# Nanobody variants against a Pediococcus DUF2187 domain-containing protein

The surface this nanobody covers is built around an exposed strand edge, with neighboring loops and part of a helix beside it. It offers backbone hydrogen-bonding groups amid aliphatic, aromatic and charged side chains. The target is a DUF2187 domain-containing protein from Pediococcus, and the sequence may represent one domain of it.

Target sequence: MVNTFQADRIVKCYKSNDLSKPFVGKISDVIDNDAIVDILDYDPSDRYAVYKVNYTVRVKICDIVPLEVKRHTQ

Starting nanobody (VHH): EVKLVESGGGLVQPGGSLRLSCAASGFTLSSYHNGWYRQTPGKQRDLVADIMILGTTDYGDSVKGRFTISRDNTKNTVYLQMNSLKPEDTAVYYCAAFKPGPPPSHYWGQGTQVTVSS

Co-folded model of the target and the binder:
Amino acid sequence: MVNTFQADRIVKCYKSNDLSKPFVGKISDVIDNDAIVDILDYDPSDRYAVYKVNYTVRVKICDIVPLEVKRHTQ
Amino acid sequence: EVKLVESGGGLVQPGGSLRLSCAASGFTLSSYHNGWYRQTPGKQRDLVADIMILGTTDYGDSVKGRFTISRDNTKNTVYLQMNSLKPEDTAVYYCAAFKPGPPPSHYWGQGTQVTVSS
Repeated sequence: MVNTFQADRIVKCYKSNDLSKPFVGKISDVIDNDAIVDILDYDPSDRYAVYKVNYTVRVKICDIVPLEVKRHTQ
Repeated sequence: EVKLVESGGGLVQPGGSLRLSCAASGFTLSSYHNGWYRQTPGKQRDLVADIMILGTTDYGDSVKGRFTISRDNTKNTVYLQMNSLKPEDTAVYYCAAFKPGPPPSHYWGQGTQVTVSS
């Protein structure tokens, strides 16, 4: 199992089973060809979908791309 | 010690304005989704406004166009600017911070009373 994505990477997610619009998140885990993504930014029309999944979704790695965002102070 | 402290509540006339502040200590507020919620006696807390970790904002339907949420990362503080206030806005306003992940973290402030009355 070789992954080109890793935890803490910021990604844009174009497709998911849970949200209707693209969203931005941070990878918390990679499982086979999927990523577990903590949602950082979402379209407000998805508000209740985001609440239902408690801000965390599983998405296919083929549906995400790396995203450069300003880093939070660490 | 983690803490959220609201301030800026009070009595205001209908049509007036008020600015609430929520200062965070013990954690970095911008690493969390932040929000303002309000509650009247006997009812659940309702969403007033959210600002997401990356800065997108969301509002409850009854306050859209009148309230503005903002965050000042240098002061570790989130604000709620409330304009065109109505008696229906009378409530206790709570600041909240939420971070997803195992385990998720939720913090709530103690609340500040806003009363809109002639």

All structures here are modeled, and their consequences for binding are calculated estimates that no experiment has checked.

Numbering runs sequentially along each chain, without an antibody scheme. Target residues are always labeled as such, and all others belong to the binder. Each round makes replacements in the reference, the best design so far, which is initially the starting nanobody.

## Round 1: D58Y and F98L

D58Y with F98L is computed to be unfavorable. In CDR2, D58 rests against target P44 and forms a salt bridge with target R47. Tyrosine touches both and hydrogen-bonds to the arginine, but carries no charge. In CDR3, leucine takes over the contact of F98 with target Y55. The cost may come from the lost charge pair, the lost aromatic ring or both.

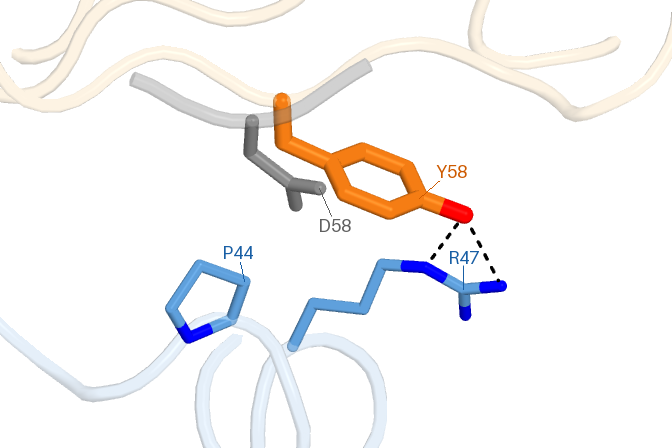
D58Y near target P44 and R47, with the old side chain in gray, the new one in orange and target residues in blue. Dashes in these pictures mark polar contacts in a single prediction; the description keeps to bonds found in a majority of the models.

## Round 2: S31Y and M52F

S31Y and M52F together are strongly disfavored by the calculation. S31 in CDR1 has no lasting contact with the target, whereas M52 in CDR2 lies against target D41 and Y42. The variant cannot be placed reliably, so its contacts are unknown. A rigid ring may fit poorly where flexible methionine sits, although either replacement could be responsible.

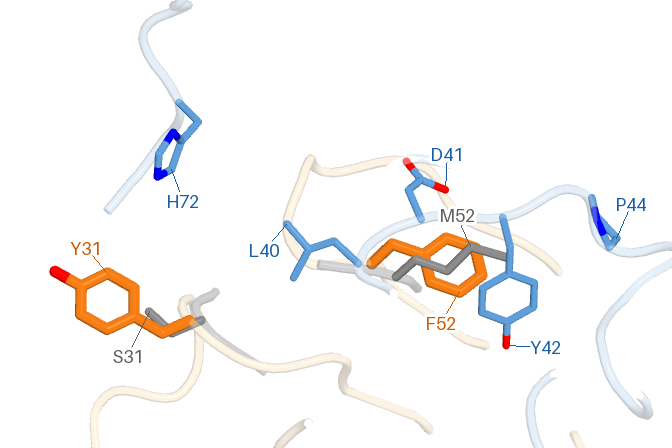
M52F and S31Y with target L40, D41, Y42, P44 and H72.

## Round 3: M52A

For M52A alone, the predicted effect is strongly negative. Alanine removes most of the side chain that meets target D41 and Y42, and no dependable model of the complex emerges. Without one, the contacts cannot show whether reduced packing is the cause.

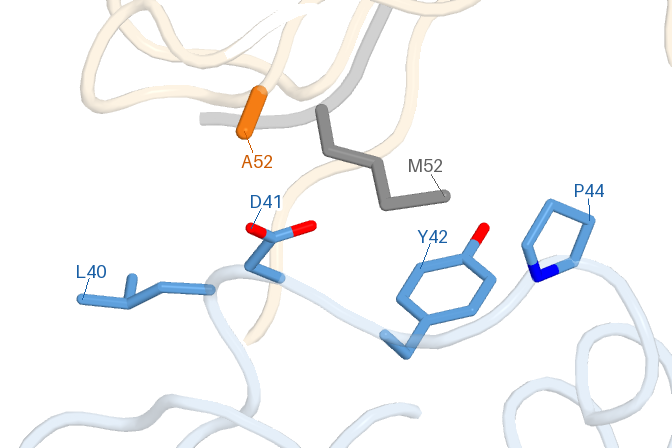
M52A beside target L40, D41, Y42 and P44.

## Round 4: F98M

F98M is computed to be about neutral, and the reference stays. Methionine lies against target Y55 as phenylalanine does, suggesting that this contact does not strictly require a ring. Further along CDR3, the G101 backbone gains a hydrogen bond to target T56 and P104 settles against target N54, with no net predicted benefit.

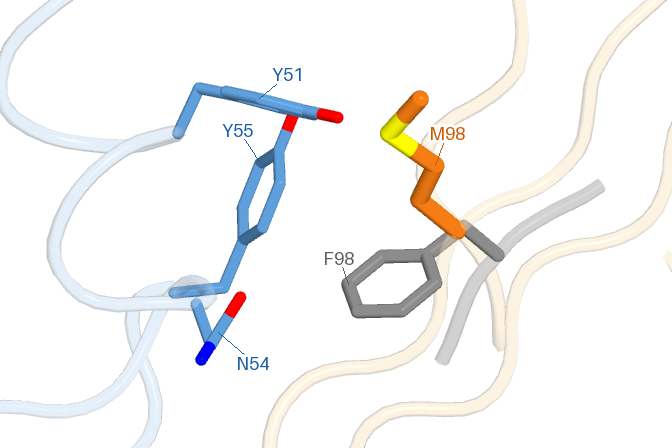
F98M with target Y51, N54 and Y55.

## Round 5: L54H and T56D

The CDR2 pair L54H and T56D is computed to be highly unfavorable. L54 nestles against target V24, L40 and D41 and pairs its backbone with target L40. Binder T56 hydrogen-bonds to target D41 and touches target P44. The variant's placement is uncertain. Plausibly, histidine is too polar for the leucine's site, or the new aspartate repels target D41.

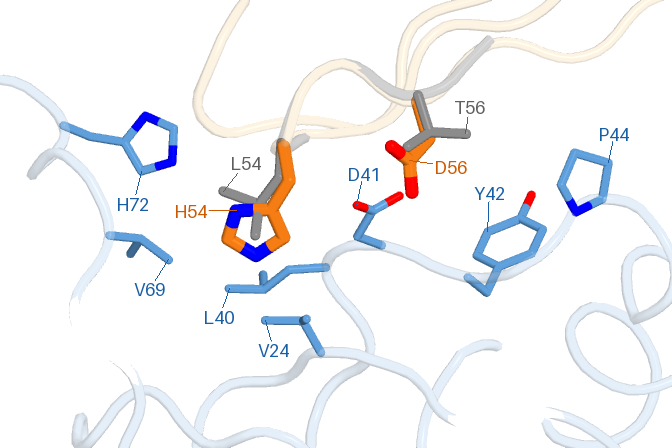
L54H and T56D laid onto the earlier design's pose, near target V24, L40, D41 and P44.

## Round 6: I53R

I53R has a large negative predicted effect. I53 in CDR2 engages target L40 through both packing and a hydrogen bond between backbones. With arginine, the calculation finds no convincing arrangement of the two proteins. A long, charged side chain is probably a poor partner for this nonpolar spot on the strand.

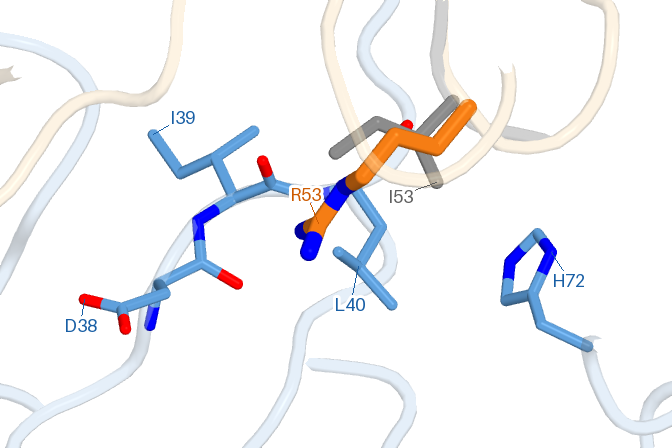
I53R superimposed on the earlier design's pose, with target D38, I39, L40 and H72.

## Round 7: H33K and Y59V

Combining H33K with Y59V is heavily disfavored by the calculation. H33 in CDR1 hydrogen-bonds to the backbone of target I39 and sits against target L40 and Y55. Y59 in CDR2 bonds to target R47 through its backbone. The variant has no trustworthy bound model. Because valine could in principle keep a backbone bond, losing histidine is the likelier cause, though the pair does not prove it.

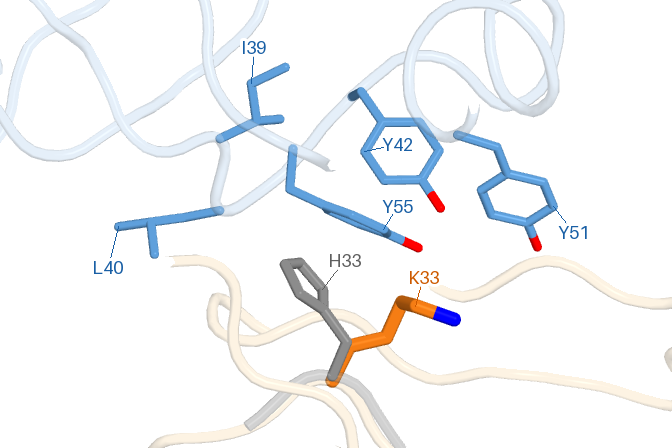
H33K among target I39, L40, Y42, Y51 and Y55.

## Round 8: M52A and S105N

With M52A and S105N, predicted binding is essentially unchanged, and neither is kept. A52 still reaches target D41 and Y42, while CDR3 position 105 has no stable contact before or after. The G101 backbone gains a bond to target T56, and target N54 gains packing from P104 and a hydrogen bond from H106.

Only S105N separates this variant from round 3, so it appears to offset the alanine, perhaps by rearranging CDR3.

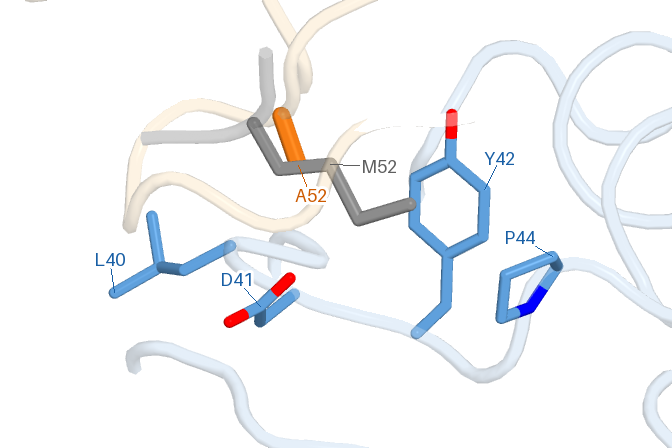
M52A with target L40, D41, Y42 and P44.

## Round 9: H33F and M52K

The predicted effect of H33F plus M52K is strongly negative, and the binder's position is left unresolved. Phenylalanine cannot reproduce the histidine's hydrogen bond to target I39. Lysine brings a charge to where methionine meets target D41 and Y42, and a nearby acid does not guarantee a salt bridge. Either change could contribute.

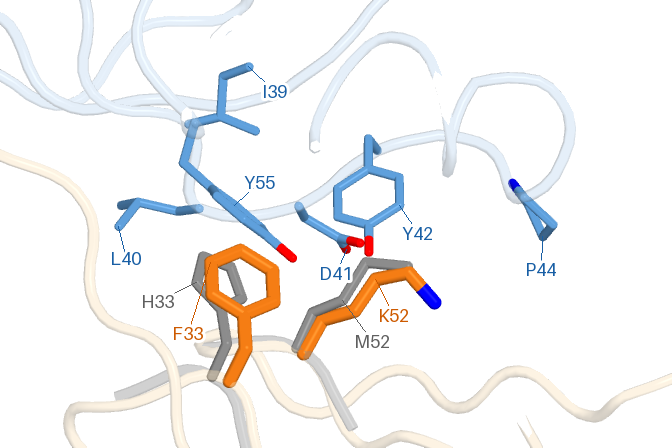
H33F and M52K near target I39, L40, D41, Y42, P44 and Y55.

## Round 10: P102S and P104E

P102S with P104E is favored by the calculation, and this variant becomes the reference. Neither CDR3 residue does much directly: S102 grazes target N54 where P102 had no regular contact, and E104 gives up the faint touch of P104 on that residue.

Their neighbors change more. The G101 backbone now hydrogen-bonds to the backbone of target N54 and to target T56, while P103 leans on target N54. Proline restricts backbone geometry, so removing two may let the loop settle closer. Their separate contributions are unknown.

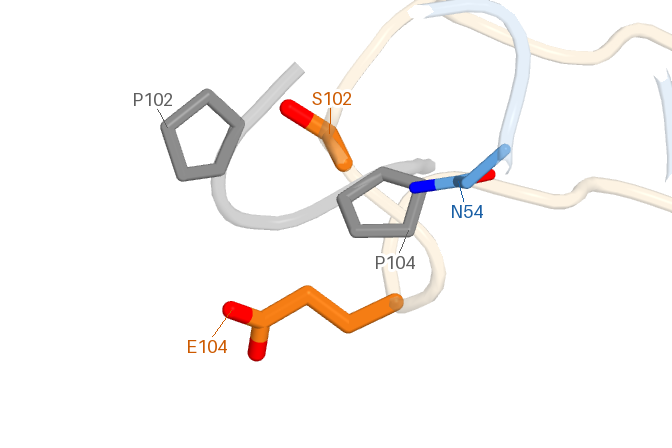
P102S and P104E near target N54, with the old binder laid onto the new pose.

## Round 11: P100Y

P100Y is computed to be unfavorable. P100 in CDR3 rests on target D38 and Y55. Tyrosine keeps both contacts and adds a hydrogen bond to target K26, so the contacts alone do not explain the decline. This particular proline may help hold the loop in a useful shape.

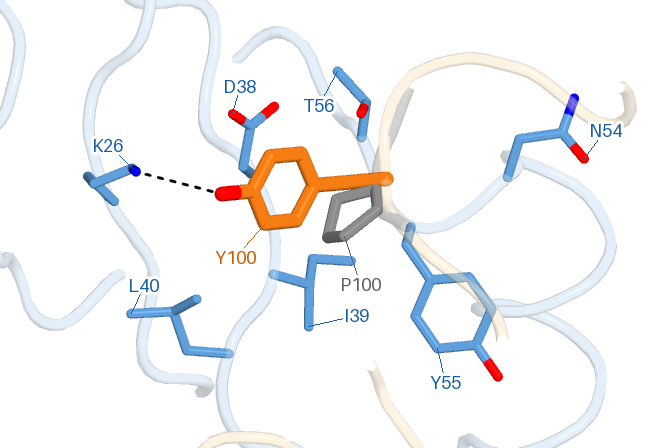
P100Y with target K26, D38, Y55 and neighboring residues.

## Round 12: Y59L and F98Y

For Y59L and F98Y together, the predicted effect is negative. Position 59 only brushes target R47 with either side chain. Y98 retains target Y55 and also reaches target Y51, so no lost contact accounts for the result. The added hydroxyl may be awkward to bury, or Y59 may support the binder's own structure.

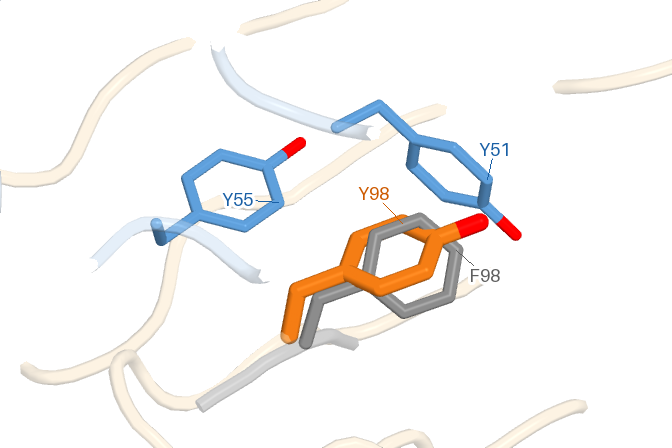
F98Y beside target Y51 and Y55.

## Round 13: G101Y

G101Y is strongly disfavored by the calculation. Tyrosine preserves the backbone bonds to target N54 and T56, adds another to target N54 and lies against target T56. These richer contacts leave the penalty unexplained. One possibility is that this close approach needs a backbone conformation that is comfortable for glycine but strained for tyrosine.

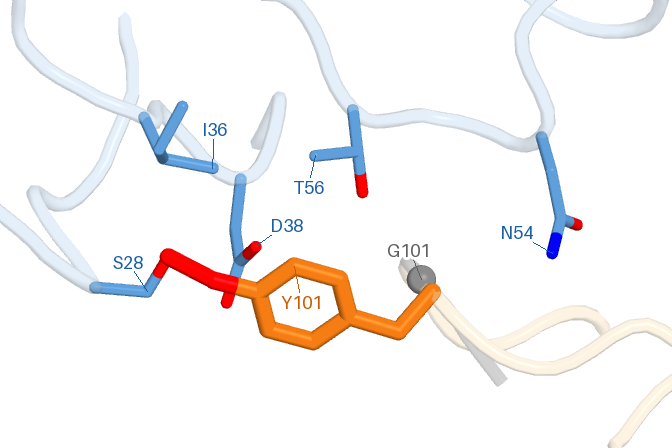
G101Y with target S28, I36, D38, N54 and T56.

## Round 14: N34V and H106N

N34V and H106N are jointly computed to be favorable, and both enter the reference. Position 34 in CDR1 has no persistent target contact in either form, and H106N in CDR3 actually removes a hydrogen bond to target N54. The gain is therefore not evident from these contacts. Valine might steady the binder next to H33, but neither replacement is tested alone.

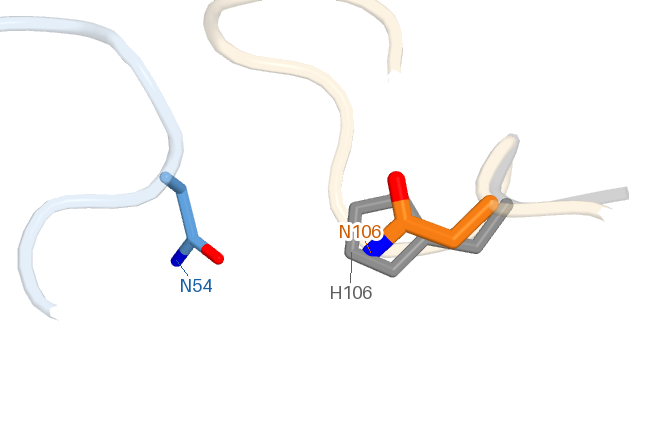
H106N near target N54.

## Round 15: H33F and I53F

H33F with I53F has a strongly negative predicted effect. F33 touches target I39, L40, Y42 and Y55 but lacks the histidine's hydrogen bond. F53 keeps its contacts with target L40 and reaches target R71.

The backbones of binder F53, L54 and T56 gain bonds to target D41, while L54 loses both its bond and its packing with target L40. F98 also leaves target Y51, which it contacts in the current reference. This pattern suggests that CDR2 slips into a poorer alignment along the strand.

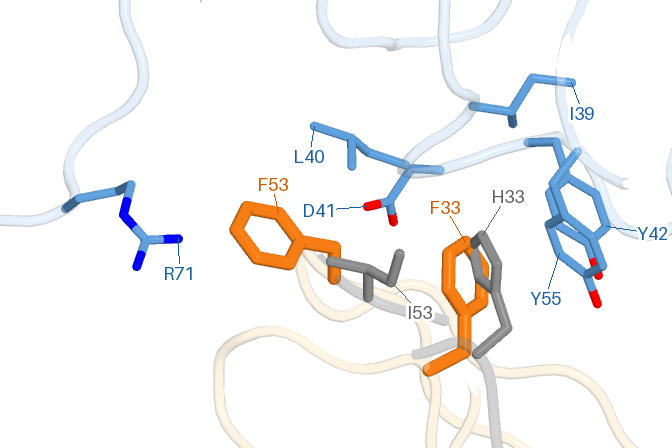
H33F and I53F with target I39, L40, D41, Y42, Y55 and R71.

## Round 16: H33F and M52K

Repeated on the current reference, H33F and M52K are again computed to be highly unfavorable, this time with interpretable contacts. F33 packs against target I39 without bonding to it, and K52 keeps target D41 and Y42 but loses the methionine's contact with target P44. Both I53 and L54 lose their backbone bonds to target L40, and L54 parts from target D41. The disrupted strand pairing is a likely source of the penalty.

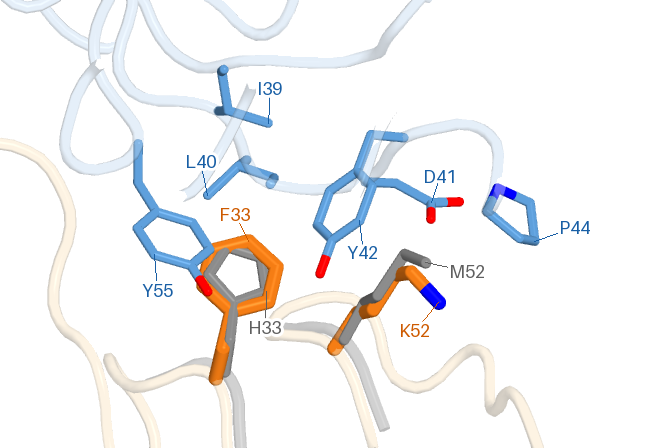
H33F and M52K alongside target I39, L40, D41, Y42, P44 and Y55.

## Round 17: H33G

H33G is heavily disfavored by the calculation. Glycine removes the whole side chain that bonds to target I39 and fits against target L40, Y42 and Y55. The binder no longer takes up a well-defined position, consistent with H33 serving as an anchor.

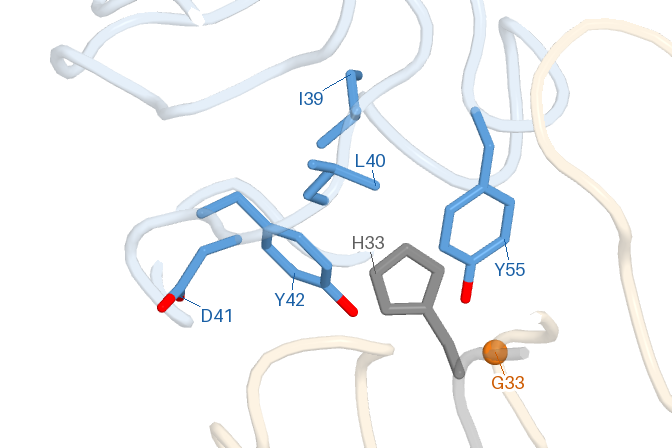
H33G with target I39, L40, D41, Y42 and Y55.

## Round 18: D50F

The predicted effect of D50F is positive, and it is carried into the reference. D50 in CDR2 hydrogen-bonds to target Y42, whereas phenylalanine lies against target Y55. H33 also loses its contact with target Y42. Partly burying a carboxylate is costly, so a nonpolar ring may suit this tyrosine-lined area better even at the price of a hydrogen bond.

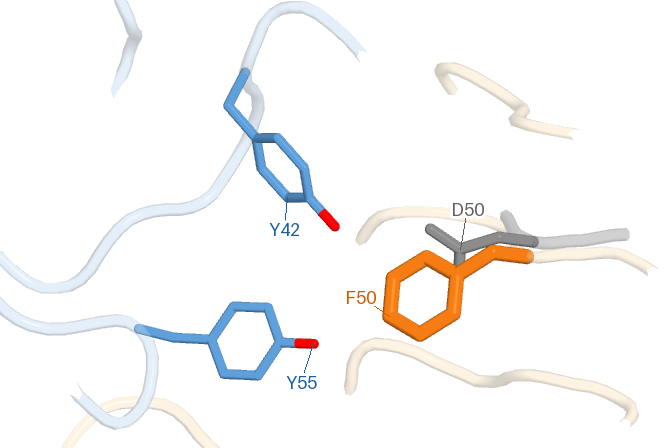
D50F with target Y42 and Y55.

## Round 19: H33F

On its own, H33F is computed to be strongly unfavorable. The ring contacts target I39, L40, Y42 and Y55, but the hydrogen bond to the target I39 backbone is gone. L54 loses its backbone bond to target L40, F50 leaves target Y55, and framework L47 separates from target R47. H33F thus suffices for a large predicted penalty, probably because the histidine's bond helps align the wider interface.

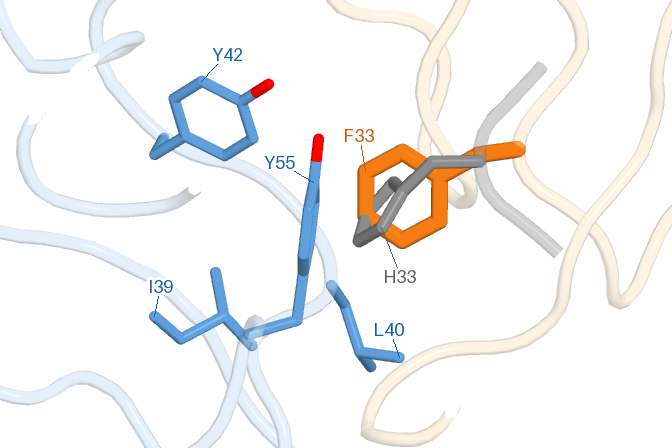
H33F among target I39, L40, Y42 and Y55.

## The best-ranked design

The reference from round 18 ranks highest. It carries N34V, D50F, P102S, P104E and H106N, and its predicted binding is far more favorable than that of the starting nanobody.

Final sequence: EVKLVESGGGLVQPGGSLRLSCAASGFTLSSYHVGWYRQTPGKQRDLVAFIMILGTTDYGDSVKGRFTISRDNTKNTVYLQMNSLKPEDTAVYYCAAFKPGSPESNYWGQGTQVTVSS

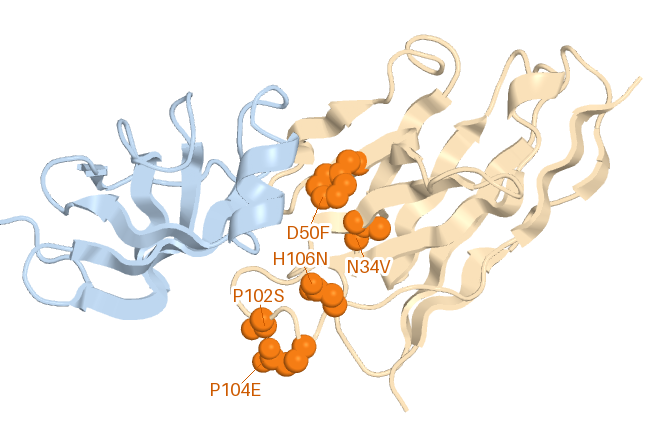
The whole final complex, with the target in pale blue, the binder in pale orange and side chains that differ from the start as orange spheres.

## What this target wants from a binder

The predictions favor a binder aligned with the target's strand edge. Position 33 is best served by histidine, which bonds to the target I39 backbone while packing on target L40 and Y55. Aliphatic I53 and L54 pair their backbones with target L40 and cover its side chain. Around them, flexible M52 spans target D41, Y42 and P44, the hydroxyl-bearing binder T56 bonds to target D41, and acidic D58 and nonpolar L47 meet target R47.

Around target Y55, the calculation favors nonpolar packing from F50, F98 and P100, with methionine tolerated at 98 in the starting design. It also prefers a CDR3 that brings the G101 backbone to target N54 and T56, with P103 against target N54 and the prolines at 102 and 104 replaced.

The predictions argue against phenylalanine or glycine at 33, arginine at 53, and tyrosine at 100 or 101. Alanine at 52 depends on context. Paired replacements also caution, less conclusively, against a ring or charge at 52, a polar residue at 54, an acid at 56 and loss of the acid at 58. Extra contacts alone are a poor guide: the favored designs preserve the histidine's hydrogen bond and the backbone pairing beside it.